Antibody Fv substitutions against a Pseudovibrio antibiotic biosynthesis monooxygenase family protein

The site on this Pseudovibrio protein, a member of the antibiotic biosynthesis monooxygenase family, posed a problem of mixed chemistry. Its largely helical surface set methionines and other nonpolar side chains among lysines and carboxylates, so a binder had to cover the former without leaving the latter buried and unpaired. The effects of substitutions were inferred computationally, and all structures and outcomes are predictions, not measurements.

Target sequence: MTKQALEVVEFKLKEGANRDAFMAAAHKTEAFVRGLDGFVNRTLSCSADNTWLDVVEWRDMAAAKEAGKKFMASEHVVEFCSFIDMDSTRMQHLSTHMKM

Starting Fv: VH: QVQLQQSDAELVKPGASVKISCKASGYTSDVNIFHWAKQKPEQGLEWIGYINEEEGLTKYNEKFKGKATLTADKSSSTAYMQLNSLTSEDSAVYFCKRKLLAHWGQGTTLTVSS VL: DIQMTQSPASLSVSVGETVTITCRASENVYEALAWYQQKQGKSPQLLVYAADLLADGVPSRFSGSGSGTQYSLKINSLQSEDFGSYYCQHYYFGRFTFGGGTRLEIK

Numbering is sequential along each chain. Binder residues carry the prefix VH or VL, and unprefixed residues belong to the target. Each step was compared with the baseline, the best design up to that point.

Relative to the starting baseline, VH D30T, VH T58E and VL A50W in step 1 seemed to strongly disfavor complex formation. The variant could not be placed reliably on the target. Both VH positions had made only marginal contacts, whereas VL A50 in CDR-L2 had lain against K69, where an indole may have been too bulky.

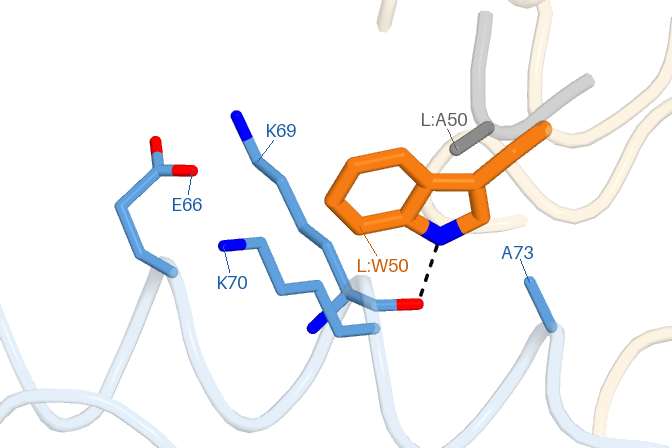
VL A50W beside target E66, K69, K70 and A73, with the old side chain gray, the new one orange and target residues blue. Each close-up shows one of several predicted models, with close polar atoms joined by dashes; the text follows the consensus of the predictions, so the two can differ.

Step 2 combined VH L101W, VL Y49N, VL A50Y and VL F93L, and the predicted effect was unfavorable. No dependable pose emerged. Framework residue VL Y49 had covered A73, and VL F93 in CDR-L3 had covered M72, C81 and M86. Shrinking both rings plausibly cost nonpolar contact, while VL A50 had again been enlarged.

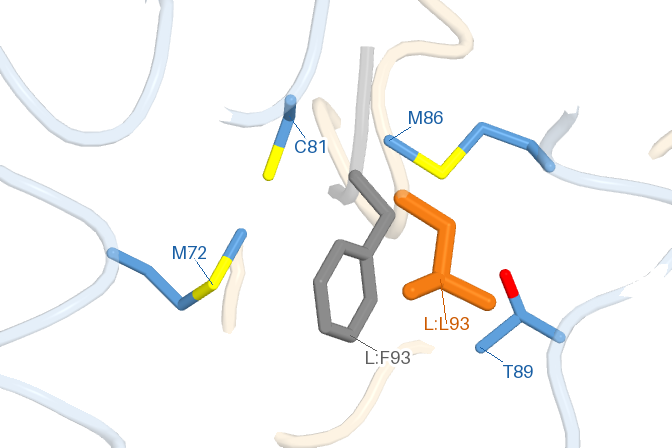
VL F93L with target M72, C81, M86 and T89.

The complex bearing VH E55Y, VH L100F, VL Y30E and VL G94F in step 3 was predicted to be tighter than the baseline. VH Y55 in CDR-H2 kept contact with A21 and F83, nonpolar partners presumably better suited to a ring than a carboxylate. VH F100 in CDR-H3 exchanged A73 and V78 for M72 and retained a backbone hydrogen bond to E75. VL F94 reached M72, V78, C81, S82 and M86, where glycine had made no steady contact, while VL E30 only grazed K65. VH Y50 gained a hydrogen bond to K14, and VL R95 a salt bridge to D87. All four substitutions were carried forward, their shares unresolved.

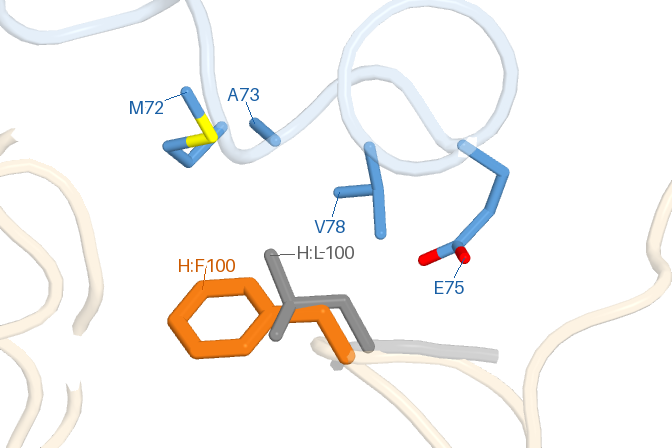
VH L100F with target M72, A73, E75 and V78.

In step 4, the prediction for VH Y50V, VL E31Q and VL D52K placed the variant below the baseline. VH V50 lost the tyrosine's hydrogen bond to K14 and its contact with S82. VL K52 gave up the salt bridge to K69, as expected of a charge reversal. VL Q31 formed a hydrogen bond to that lysine, which apparently did not compensate.

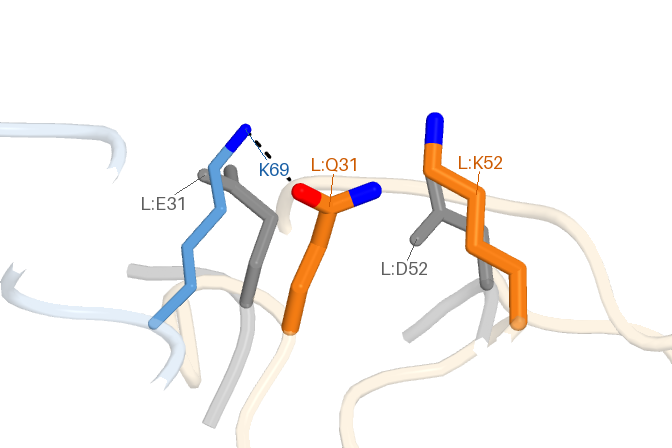
VL E31Q and VL D52K with target K69.

Following VH N52D, VH Y55I and VH L57S in step 5, the Fv was predicted to bind much more weakly. Its placement was uncertain. In the baseline, VH N52 hydrogen-bonded to S82, while VH Y55 and VH L57 together covered A17, A21 and F83. Smaller side chains and an added charge may have undermined this CDR-H2 patch.

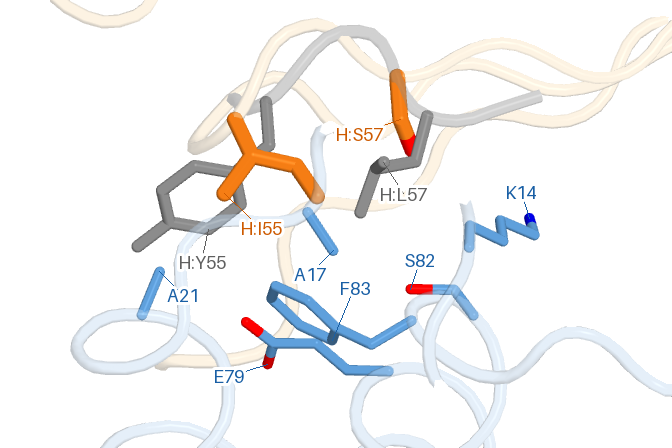
VH L57S and VH Y55I with target A17, A21, S82 and F83.

In step 6, VH I33L, VH L101F and VL F94E seemed to favor complex formation relative to the baseline. VH L33 in CDR-H1 shifted from V78 and E79 to S82, and VH F101 from A73 to M72, a favorable kind of partner for an aromatic ring. VL E94 kept only M86 of the phenylalanine's partners, a loss that does not readily explain the gain. This variant became the baseline.

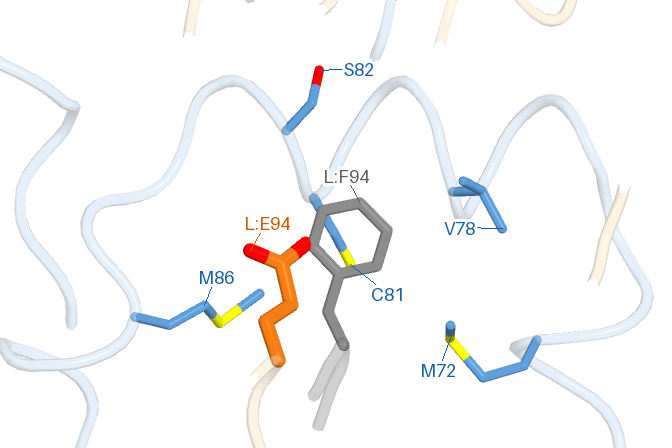
VL F94E with target M72, V78, C81, S82 and M86.

Step 7 paired the reversions VH L33I and VL E94F with VL F96Y, and the computed effect was strongly unfavorable. VH I33 returned to V78 and E79, VL F94 regained M72 and C81, and the previously uninvolved VL position 96 brushed M72. However, the VL D52 salt bridge to K69 and the VH L57 contact with A17 disappeared. More nonpolar contact from CDR-L3 was therefore no guarantee of a better prediction.

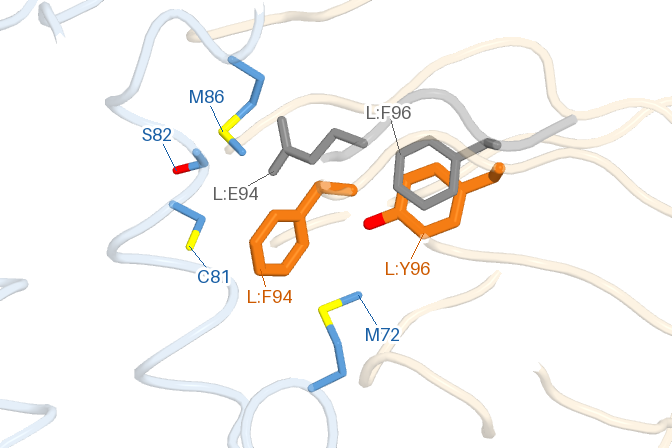
VL E94F and VL F96Y with target M72, C81, S82 and M86.

With VH S29I, VH N52G, VH F101L and VL Y91R in step 8, the modelled complex was likely far looser than the baseline. No pose could be trusted. Glycine could not supply the VH N52 side-chain hydrogen bond to S82. VH F101 and VL Y91 had both lain against M72, where losing two rings and adding a charge was probably costly.

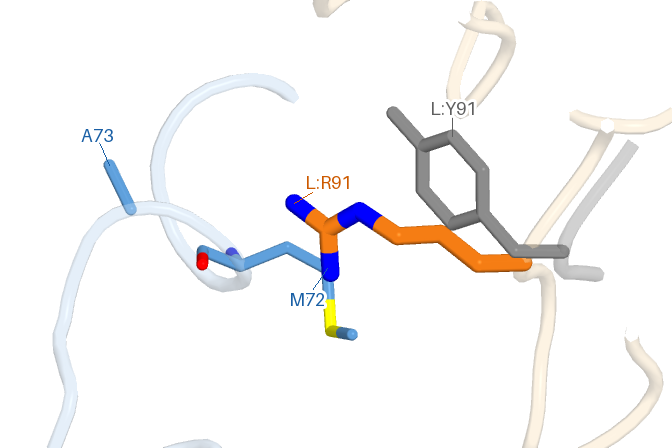
VL Y91R, laid onto the earlier design's pose, with target M72 and A73.

The prediction for VH V31L, VH L33Y, VH F100S and VH F101Y in step 9 fell far below the baseline. The binding mode was unresolved. The original residues had touched E75, S82 and, for both phenylalanines, M72. Serine removed a large nonpolar surface from CDR-H3, and tyrosine may have crowded S82.

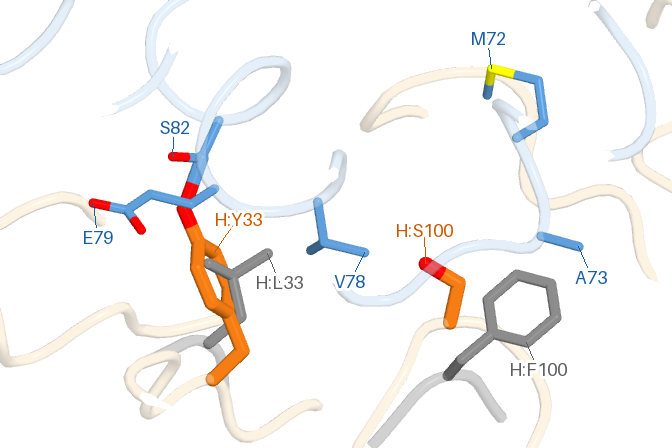
VH L33Y and VH F100S with target M72, V78, E79 and S82.

After VH L33Y, VH Y50K and VL E94Q in step 10, predicted binding was much weaker. This variant also lacked a reliable pose. Lysine replaced the VH Y50 hydrogen bond with potential repulsion from K14, and the larger VH Y33 recurred at the S82 contact. VL Q94 removed a charge beside M86, with unknown individual effect.

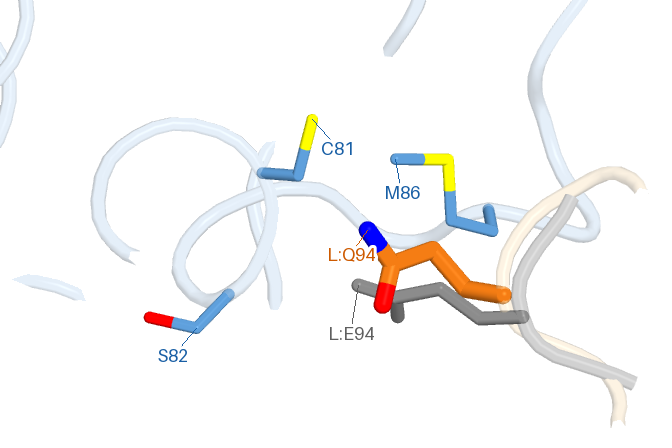
VL E94Q, laid onto the earlier design's pose, with target C81, S82 and M86.

Compared with the baseline, VH N32D, VH Y55P and VL E30M in step 11 seemed to strongly disfavor the modelled complex. VH D32 lost the hydrogen bond to E79, plausibly because two carboxylates repel. VH P55 retained F83 but not A21, and VL M30 lost a marginal contact with M91. Both CDR-H3 phenylalanines left M72, and a new salt bridge from VL E94 to K14 did not offset the losses.

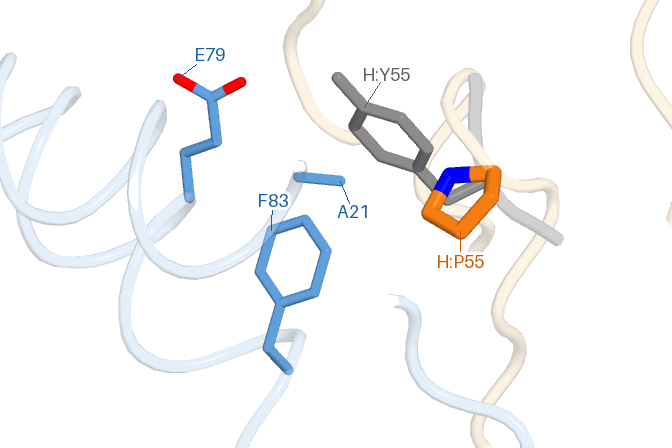
VH Y55P with target A21, E79 and F83.

For VH D30E, VH Y50F, VH Y55E and VH T58P in step 12, the predicted effect was strongly unfavorable. The Fv had no convincing placement. In the baseline, VH D30 touched H76, and K14 hydrogen-bonded to both VH Y50 and the VH T58 backbone. Phenylalanine lacked the hydroxyl, proline may have distorted that backbone, and VH E55 put a charge back at the position facing A21 and F83.

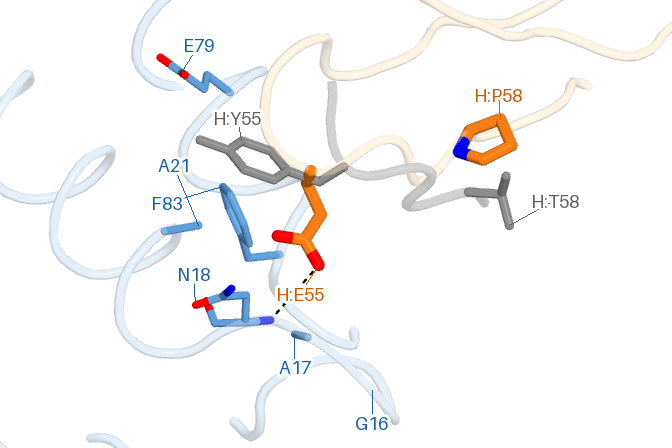
VH Y55E and VH T58P with target A17, A21, E79 and F83.

The complex carrying VH Y55F, VH L57M and VH F100I in step 13 was predicted to be looser than the baseline. VH F55 preserved the A21 and F83 contacts, while VH M57 traded K14 for S82. VH I100 moved from M72 to A73, E75 and V78. VH F101 also left M72, and both VH L33 and VH N52 lost S82, suggesting that conservative exchanges could disturb neighboring contacts.

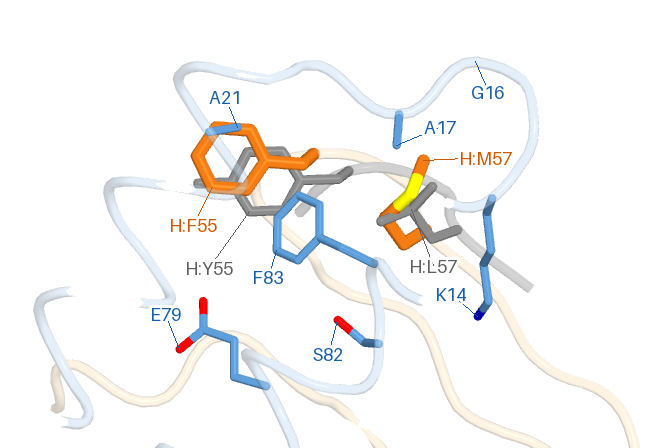
VH L57M and VH Y55F with target K14, A17, A21, S82 and F83.

In step 14, the computed result for VH K99G, VH F100L and VL V29I lay below the baseline. Glycine kept little of the VH K99 contact with E75, and VL position 29 stayed outside the interface. VH L100 resumed its original contacts with A73, E75 and V78, and neither it nor VH F101 reached M72. As in step 13, an aliphatic residue appeared not to reproduce the phenylalanine's fit.

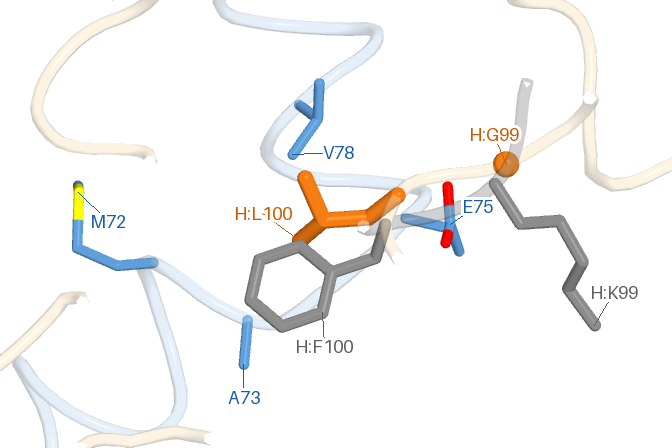
VH F100L and VH K99G with target M72, A73, E75 and V78.

Following VH S29A, VH V31Y and VH E53A in step 15, the Fv was predicted to bind more strongly. VH Y31 in CDR-H1 kept the valine's contact with E75 and extended to V78, a plausible source of the gain. Neither alanine contacted the target steadily, though indirect effects remained possible. VL F93 gained M72 as VH F101 lost it, and VH F100 now lay against V78. All three substitutions entered the baseline.

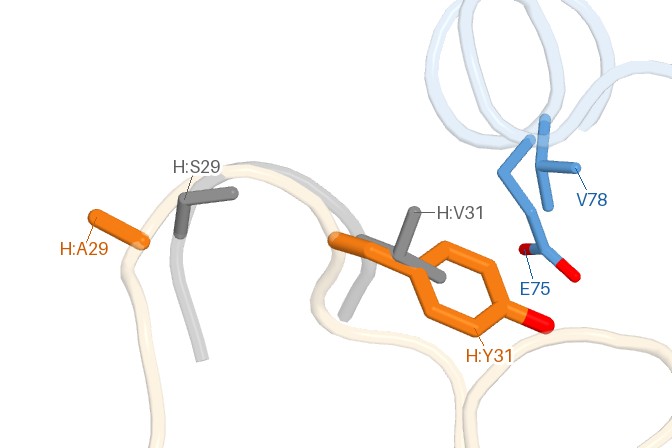
VH V31Y and VH S29A with target E75 and V78.

Against this baseline, VH Y31V, VH Y55E and VL E94D in step 16 seemed to strongly disfavor complex formation. VH V31 no longer reached V78. VH E55 still touched A21 and F83, though presumably at a desolvation cost, and VL D94 still touched M86. Salt bridges from VH K59 to D87 and from VL D52 to K69 were lost.

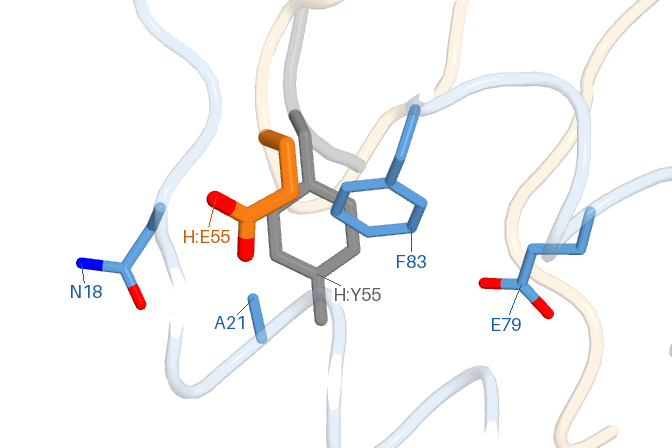
VH Y55E with target N18, A21, E79 and F83.

Step 17 introduced VH F100K, VH F101V and VL Y91F, with a strongly unfavorable predicted effect. VH K100 exchanged nonpolar contact with V78 for a hydrogen bond to the M72 backbone, probably poor compensation for placing a charge there. VH V101 lost faint contacts with A73 and E75, VL F91 moved from M72 to A73, and the VL D52 salt bridge to K69 broke.

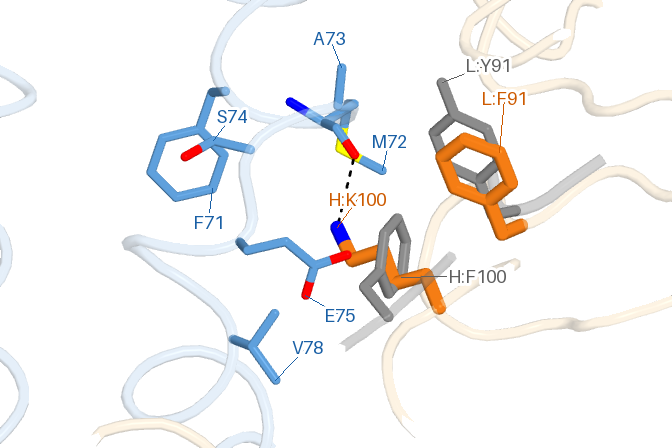
VH F100K and VL Y91F with target M72, A73, E75 and V78.

The design from step 15 was the best overall, with a confidently modelled interface and a far better prediction than the start. It carried VH S29A, V31Y, I33L, E53A, E55Y, L100F and L101F, together with VL Y30E and G94E.

Final Fv: VH: QVQLQQSDAELVKPGASVKISCKASGYTADYNLFHWAKQKPEQGLEWIGYINAEYGLTKYNEKFKGKATLTADKSSSTAYMQLNSLTSEDSAVYFCKRKFFAHWGQGTTLTVSS VL: DIQMTQSPASLSVSVGETVTITCRASENVEEALAWYQQKQGKSPQLLVYAADLLADGVPSRFSGSGSGTQYSLKINSLQSEDFGSYYCQHYYFERFTFGGGTRLEIK

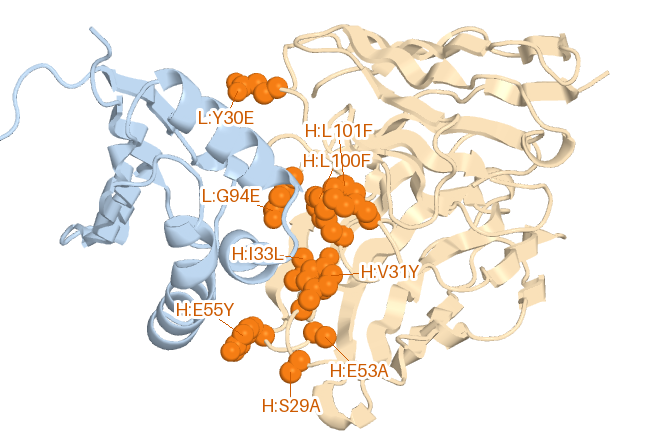
The whole final complex, with the target pale blue, the binder pale orange and side chains that differ from the start as orange spheres.

No substitution was tested alone, so the positional preferences remain inferences. The predictions favored aromatic cover of the target's nonpolar patches: VL Y91, Y92 and F93 around M72, VH Y31 and F100 against V78, and VH Y55 with the aliphatic VH L57 over F83. Leucine at VH 33, phenylalanine at VH 101 and glutamate at VL 94 accompanied these. They also favored matched polar partners, namely VH Y50 and the VH T58 backbone for K14, VH N52 for S82, VH K59 for D87, and VL D52 for K69. Variants fared worse when they enlarged VL A50, put tyrosine at VH 33, replaced VH Y55 or VH F100, introduced like charges near K14, K69 or E79, or lost the K69 salt bridge.